# Side-chain edits in an antibody against a bacterial DUF433 domain-containing protein

Target, a bacterial DUF433 domain-containing protein: MTLSTTIYPYITANKTILGGVPIIEGTRISVRAIAGYYQMGMSVDEILAILSHLRPSQVLSALAYYFDHQQKIDQDLANASDAEFWKSQVLIYP

Starting antibody Fv, numbered sequentially along its heavy (H:) and light (L:) chains: VH: QVQLVQSGAEVKKPGASVKVSCKASGYSSPNYYLNWVRQAPGQGLEWIGWIIIINGFAKYNEKFKGRVTMTRDTSISTAYMELSRLRSDDTAVYYCATIVYDDDKVDDYWGQGTLVTVSS VL: DIQMTQSPSSLSASVGDRVTITCKASQNIYKFLAWFQQKPGKAPKALIYSASKLVSGVPSRFSGSGSGTDFTLTISSLQPEDFATYYCQQYRRYPPTFGQGTKLEIK

A model of the two together, with the target as the first chain:
Amino acid sequence: MTLSTTIYPYITANKTILGGVPIIEGTRISVRAIAGYYQMGMSVDEILAILSHLRPSQVLSALAYYFDHQQKIDQDLANASDAEFWKSQVLIYP
Amino acid sequence: QVQLVQSGAEVKKPGASVKVSCKASGYSSPNYYLNWVRQAPGQGLEWIGWIIIINGFAKYNEKFKGRVTMTRDTSISTAYMELSRLRSDDTAVYYCATIVYDDDKVDDYWGQGTLVTVSS
Amino acid sequence: DIQMTQSPSSLSASVGDRVTITCKASQNIYKFLAWFQQKPGKAPKALIYSASKLVSGVPSRFSGSGSGTDFTLTISSLQPEDFATYYCQQYRRYPPTFGQGTKLEIK
Repeated sequence: MTLSTTIYPYITANKTILGGVPIIEGTRISVRAIAGYYQMGMSVDEILAILSHLRPSQVLSALAYYFDHQQKIDQDLANASDAEFWKSQVLIYP
Repeated sequence: QVQLVQSGAEVKKPGASVKVSCKASGYSSPNYYLNWVRQAPGQGLEWIGWIIIINGFAKYNEKFKGRVTMTRDTSISTAYMELSRLRSDDTAVYYCATIVYDDDKVDDYWGQGTLVTVSS
Repeated sequence: DIQMTQSPSSLSASVGDRVTITCKASQNIYKFLAWFQQKPGKAPKALIYSASKLVSGVPSRFSGSGSGTDFTLTISSLQPEDFATYYCQQYRRYPPTFGQGTKLEIK
């Protein structure tokens, strides 16, 4: 009997979204953004309070992906123009 | 246009509490952060915390170790910051502030500030 | 907490001068840095975020640069209305922290 090989549920990549970086499926929220919040010192509960349309399983899967690809994601964070953390201080404005 | 209007100046004695209000207008939804920042006379800025208005979730600077509570009343578009067990070094101007991201533009909006003086 | 150290603490300059203010972080903050301007008796106002991006409505004479631990705010041609105190702020890690400020005086 073989365990499931679906390692990162909810994580996908699409070249038309953020240049094909890993994202949470059905959103424009990148694994890199979740990793950034975590690196700021936010808990999963705090991340969910900011990104309230997400489920805990989506955030945890993104963090699992991040921990398995830390060097690459950390390099991406260093290279990114990161308006996204300032944007994340403003929740959705209709 | 977002506008933040704060309650008036307060004079308190050491050991008392103060509750500063910040009334927001110009938002179409309660889905925003409100930051609280203070500035002691002649000094720099210090972040106290933020509250998410729609759900009331708050994050505090650990420096204030259980002395600060942030709340809101969405029915009157008003947020509150309460600081307890006041000391003379809590004398400062207290600001509420928010950041708005609209049509790829970033703006910030600040209340006018509330002077809290703690003196014996 | 991440300490932010600004220099100089104050400076005087003439209208039209190019002015630079520096900010050093005690650890790597990548590009998670903002600059604020505060005029006497007024609330602060953001100028720059993400180290180099202008906040809406900020004149193009303001620019920011740097990443990692060393950051610079530049005013390319100083105007009389630029008399103020300037603060950097890191938002890489909670709590966000500010530099001590740089007071810019017009000669």

All structures and effects on binding described here were predicted by computation, not measured.

## Trial 1

The edits H:Y33->F/L:F32->K were made on the starting design, the first baseline. H:Y33 lay against target I50, Q89 and V90, and L:F32 against target F85. Predicted affinity increased, and the pair entered the baseline.

H:F33 kept I50 and Q89, although H:W50 lost touch with I50. L:K32 traded its ring contact for a salt bridge to target D82. This charge pairing plausibly helped, but neither edit was tested alone.

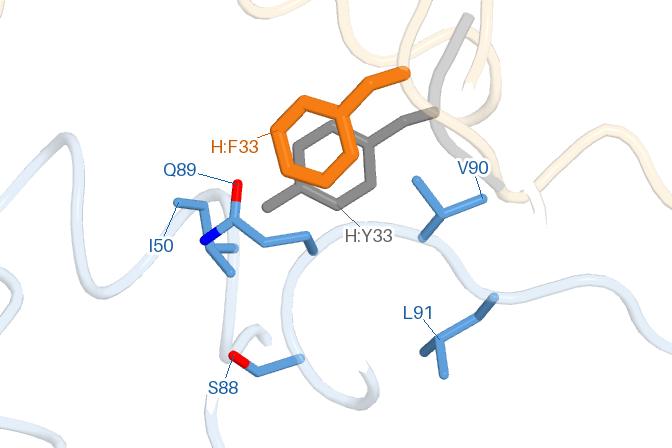
H:Y33->F beside target I50, Q89 and V90, with the old side chain gray, the new one orange and target residues blue. Here and below, any dashes link polar atoms that lie close in one sampled model; the text counts only contacts that most of the models share.

## Trial 2

H:N55->V/H:Y101->Q replaced a CDR-H2 hydrogen bond partner of the target A49 backbone and a CDR-H3 ring resting on target W86 and K87. The calculation disfavored the pair.

H:V55, whose side chain cannot hydrogen-bond, met target E46 instead, while H:Q101 found no stable partner. The antibody repositioned, and its new contacts apparently did not repay the losses.

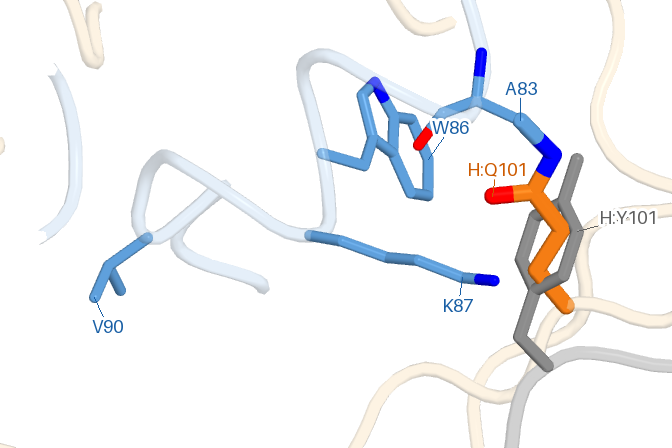
H:Y101->Q near target A83, W86, K87 and V90.

## Trial 3

H:P30->T altered a CDR-H1 residue with no persistent target contact. Predicted affinity was essentially unchanged, and proline stayed. Threonine also made no lasting contact, which probably explains the indifference.

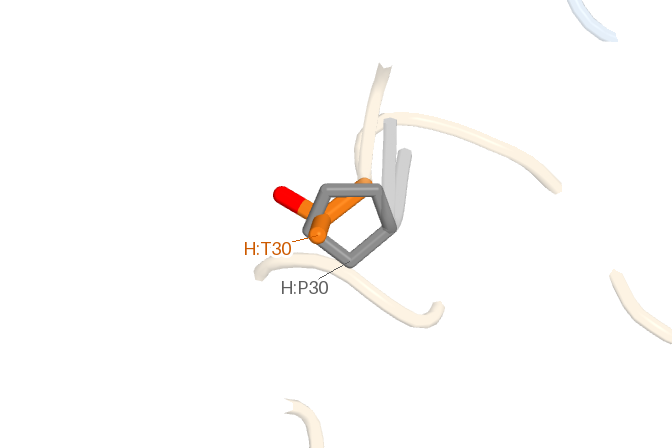
H:P30->T, with no target residue close enough to show.

## Trial 4

In H:N31->Y/L:K32->L, the asparagine had only grazed target L91 and I92, whereas the lysine had paired with target D82. The edits were predicted to destabilize the complex.

H:Y31 engaged nothing consistently. L:L32 reached target F85, but the antibody moved and L:Y91 lost that same residue. Position L:32 appeared better served by a charge than by a nonpolar contact, although H:Y31 may have contributed.

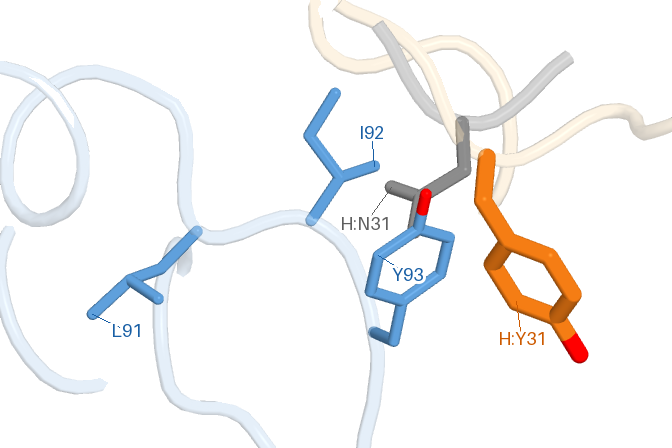
H:N31->Y near target L91, I92 and Y93.

## Trial 5

H:N55->Y/L:Y91->D changed the residue bonded to the target A49 backbone and the CDR-L3 ring lying against target F85 and W86. Predicted affinity decreased sharply.

No reliable binding arrangement emerged, so new contacts could not be assigned. Aspartate would remove aromatic packing and bring negative charge near target D82, while tyrosine might crowd the A49 backbone.

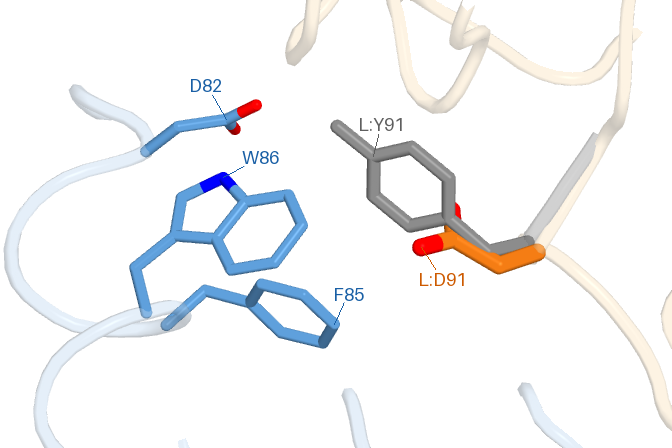
L:Y91->D, overlaid on the baseline complex, near target D82, F85 and W86.

## Trial 6

H:S28->F/L:Y94->L combined a serine lacking steady target contact with a tyrosine that touched target M40 and M42 and shared a backbone hydrogen bond with M40. This variant was disfavored by the calculation.

H:F28 gained no partner. L:L94 preserved the backbone bond and the M40 contact but missed M42, and the interface rearranged. A broad ring probably spans these methionines better than leucine.

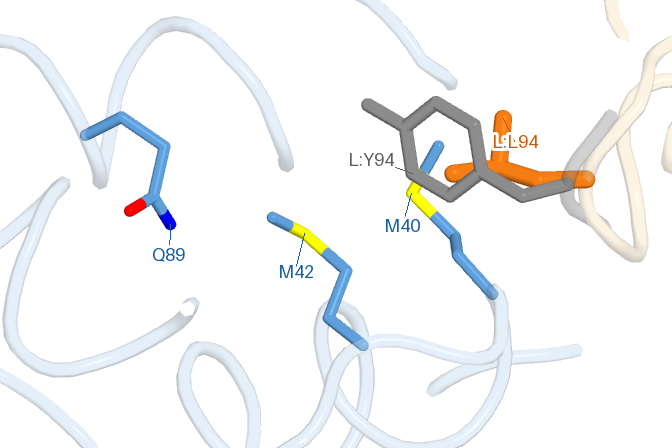
L:Y94->L beside target M40, M42 and Q89.

## Trial 7

H:F57->G/H:Y101->N removed one ring from target E46 and A49 and another from target W86 and K87. Predicted affinity fell.

Glycine held no contact, H:N101 merely brushed target A83 and K87, and the antibody settled differently. Lost buried surface at either site could account for the result.

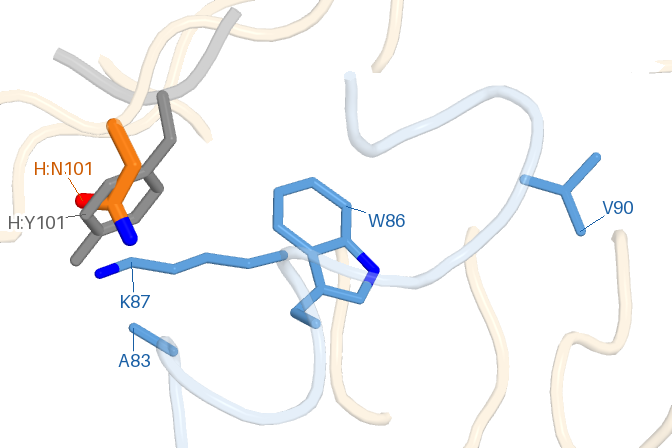
H:Y101->N near target A83, W86, K87 and V90.

## Trial 8

L:R92->K exchanged a CDR-L3 arginine that leaned on target Q39 and hydrogen-bonded to its backbone. The edit was predicted to stabilize the complex and joined the baseline.

L:K92 also hydrogen-bonded to Q39, and L:Y30 gained a bond to Q39 and a contact with target L77. With the charge conserved, the slimmer lysine may have let this corner fit more closely.

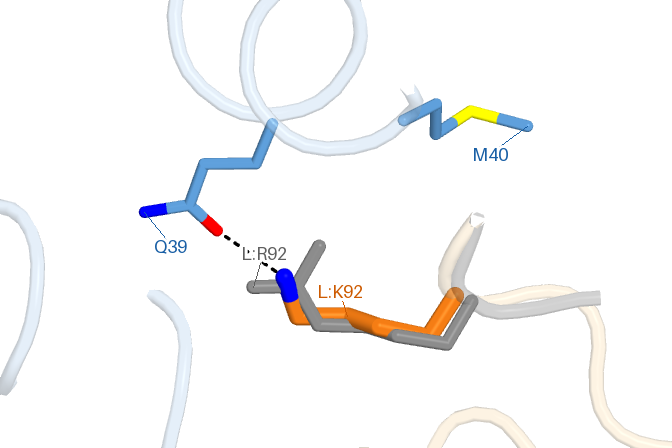
L:R92->K beside target Q39 and M40.

## Trial 9

Before H:Y101->L/L:S50->A, the tyrosine covered target W86 and K87, and the CDR-L2 serine hydrogen-bonded to target D82. The calculation disfavored the change.

H:L101 retained only K87, and L:A50, lacking a hydroxyl, just skimmed W86. As the antibody moved, L:Y91 lost its bond to D82 and L:Y30 left target Q39 and L77. Both the missing ring and the weakened polar network were plausible causes.

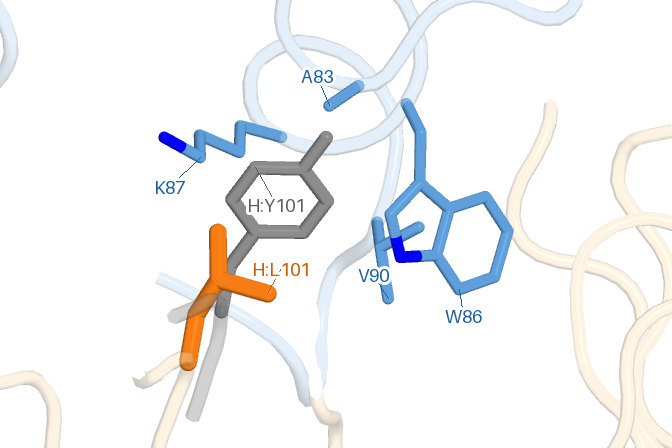
H:Y101->L near target A83, W86, K87 and V90.

## Trial 10

L:R93->K replaced an arginine that touched target M40 and hydrogen-bonded to the target Q39 backbone. The calculation showed no clear preference, so arginine remained. Lysine kept the M40 contact without the bond, suggesting that the bond added little.

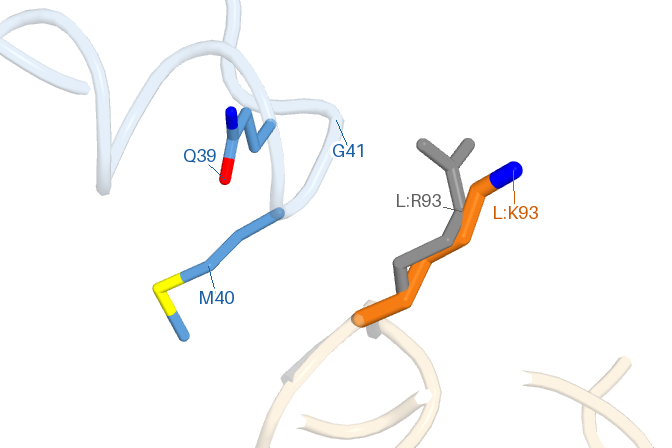
L:R93->K near target Q39, M40 and G41.

## Trial 11

L:Y49->M/L:Y91->V replaced two rings bordering target W86. L:Y49 was a framework residue, and L:Y91 also contacted target F85 and hydrogen-bonded to target D82. The pair was predicted to destabilize the complex severely.

L:M49 made no lasting contact, L:V91 scarcely reached D82, and contacts elsewhere loosened as the antibody moved. Nonpolar character alone seemed insufficient around W86 without the breadth of the rings.

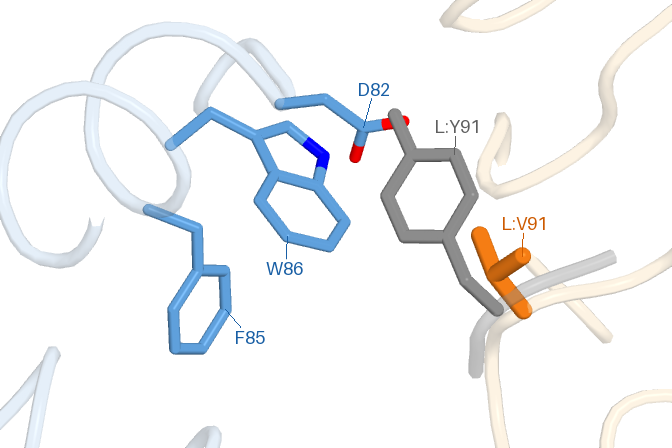
L:Y91->V near target D82, F85 and W86.

## Trial 12

L:Y30->R/L:R93->K paired the arginine edit of trial 10 with replacement of a CDR-L1 tyrosine that bonded to target Q39 and lay on target L77 and A78. Predicted affinity decreased.

L:R30 kept only A78, L:K93 kept only target M40, and L:Y91 lost its bond to target D82. Because L:R93->K alone had been neutral, losing the tyrosine was the likelier cause.

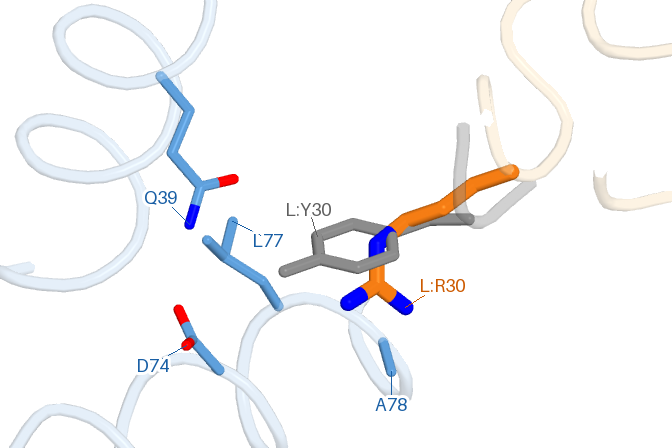
L:Y30->R near target Q39, D74, L77 and A78.

## Trial 13

H:P30->T was repeated on the baseline containing L:K92, where the proline still had no regular target partner. The effect on predicted affinity was again negligible, and the edit was not kept. Threonine remained unengaged. L:Y30 lost its bond to target Q39, which no local contact explained.

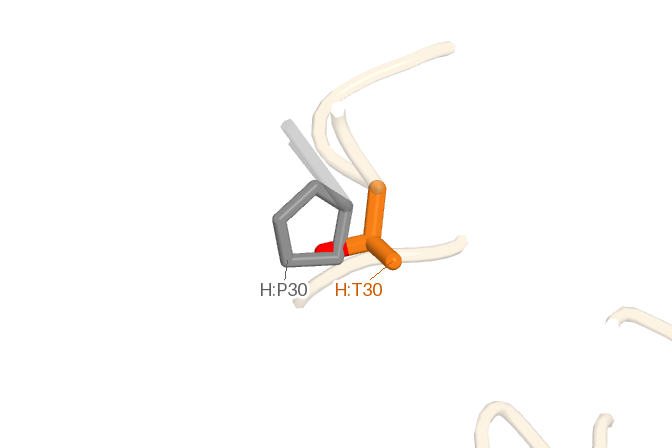
H:P30->T, with no target residue within drawing range.

## Trial 14

H:V106->L/L:Y91->F altered two neighbors of target W86, the tyrosine also touching target F85 and hydrogen-bonding to target D82. The calculation favored this variant, which became the baseline.

H:L106 stayed on W86, and L:F91 packed against D82, F85 and W86. The ring thus seemed to matter more than its hydroxyl. The larger leucine may have filled space better, but the contributions could not be separated.

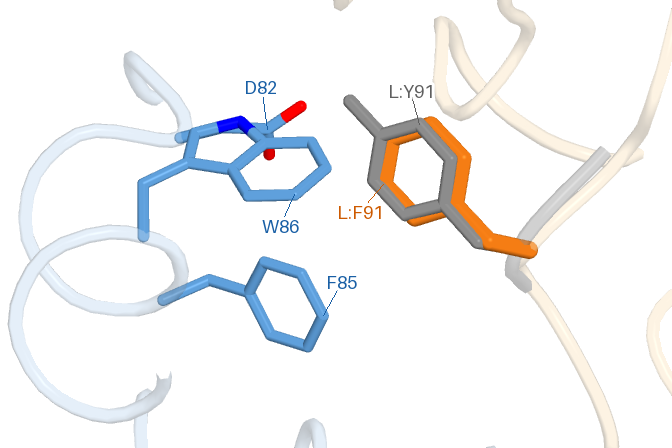
L:Y91->F beside target D82, F85 and W86.

## Trial 15

H:I99->Y/H:D102->K enlarged a CDR-H3 residue resting on target W86 and reversed the charge of one with no steady target contact. A large decrease in predicted affinity followed.

H:Y99 reached both W86 and target V90, while H:K102 found no partner. The antibody was displaced, H:I52 and H:N55 lost target A49, and H:F33 lost target I50. Tyrosine may have acted as a wedge, although the charge reversal could also have disturbed the loop.

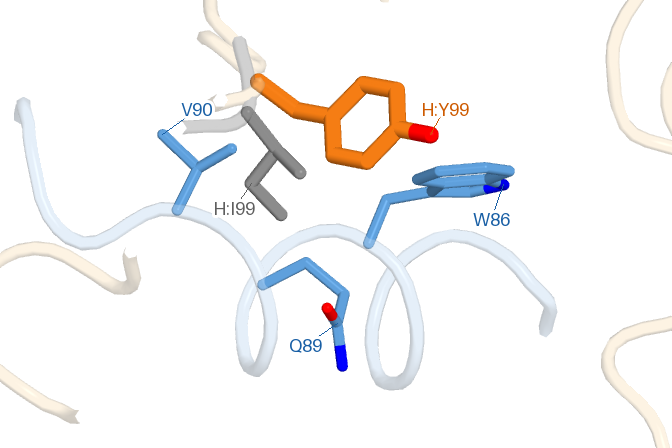
H:I99->Y beside target W86, Q89 and V90.

## Trial 16

L:K92->A truncated the lysine hydrogen-bonded to target Q39. The edit was predicted to destabilize the complex. Alanine only grazed Q39 and target M40, so this position probably needs a side chain long and polar enough to bond with Q39.

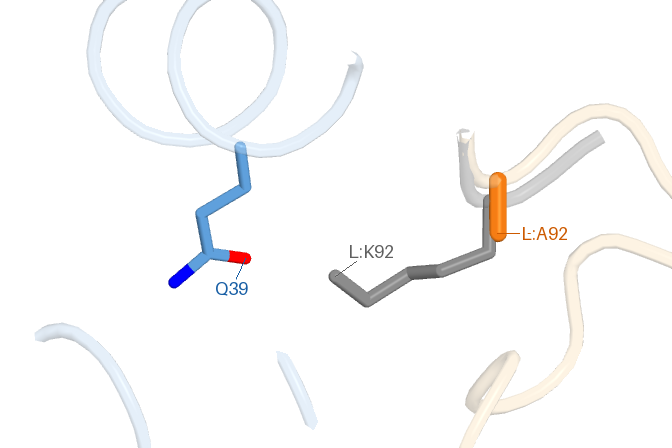
L:K92->A beside target Q39.

## Trial 17

H:Y101->K replaced a ring that now spread across target A83, W86, K87 and V90. The calculation disfavored it.

Lysine held only W86, the antibody shifted, and L:S50 lost target D82. This single edit supported what the paired edits at H:101 had suggested: glutamine, asparagine, leucine and lysine all seemed to cover the helix less well than tyrosine.

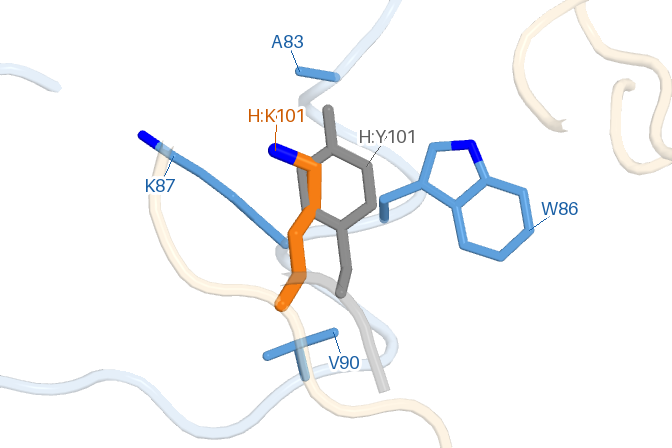
H:Y101->K near target A83, W86, K87 and V90.

## Trial 18

H:I52->S/H:F57->S changed two CDR-H2 residues, the isoleucine touching target A49, I50 and I92 and the phenylalanine target E46 and A49. Predicted affinity dropped steeply.

H:S52 lost contact and H:S57 hardly reached A49. Small polar side chains probably left this largely nonpolar patch uncovered.

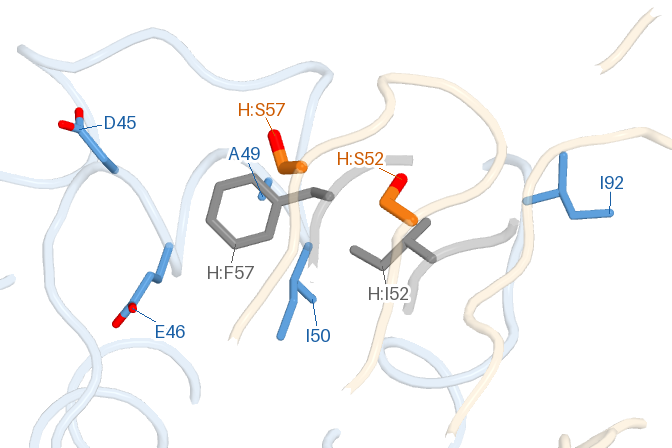
H:I52->S/H:F57->S near target D45, E46, A49, I50 and I92.

## The final design and the target's preferences

The best design came from trial 14 and carried H:Y33->F/H:V106->L/L:F32->K/L:Y91->F/L:R92->K. Its predicted affinity was far above that of the start, although its interface was modelled with only moderate confidence.

Final sequence: VH: QVQLVQSGAEVKKPGASVKVSCKASGYSSPNYFLNWVRQAPGQGLEWIGWIIIINGFAKYNEKFKGRVTMTRDTSISTAYMELSRLRSDDTAVYYCATIVYDDDKLDDYWGQGTLVTVSS VL: DIQMTQSPSSLSASVGDRVTITCKASQNIYKKLAWFQQKPGKAPKALIYSASKLVSGVPSRFSGSGSGTDFTLTISSLQPEDFATYYCQQFKRYPPTFGQGTKLEIK

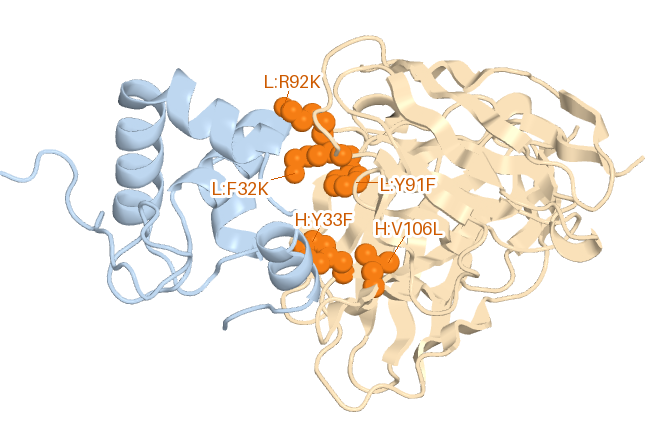
The final complex, with the target pale blue, the antibody pale orange and side chains differing from the start as orange spheres.

The predictions favored a hydrophobic collar around target W86, with rings at H:101, L:49 and L:91 and aliphatic side chains at H:99 and H:106. At target A49 and I50 they favored nonpolar bulk from H:F33, H:I52 and H:F57, with H:N55 bonding to the A49 backbone. Tyrosines at L:30 and L:94 suited target L77 and A78, and target M40 and M42, respectively.

Polar partners completed the favored interface: L:K32 and L:S50 for target D82, and lysine, in preference to arginine or alanine, at L:92 for target Q39. H:K59 paired with target E46 but was never varied. H:30 tolerated threonine and L:93 lysine.

With the caution that most edits came in pairs, the predictions argued against replacing the contact rings with nonaromatic residues, shrinking the CDR-H2 hydrophobes, removing L:K32 or L:S50, putting an acid at L:91, or enlarging H:99 to tyrosine.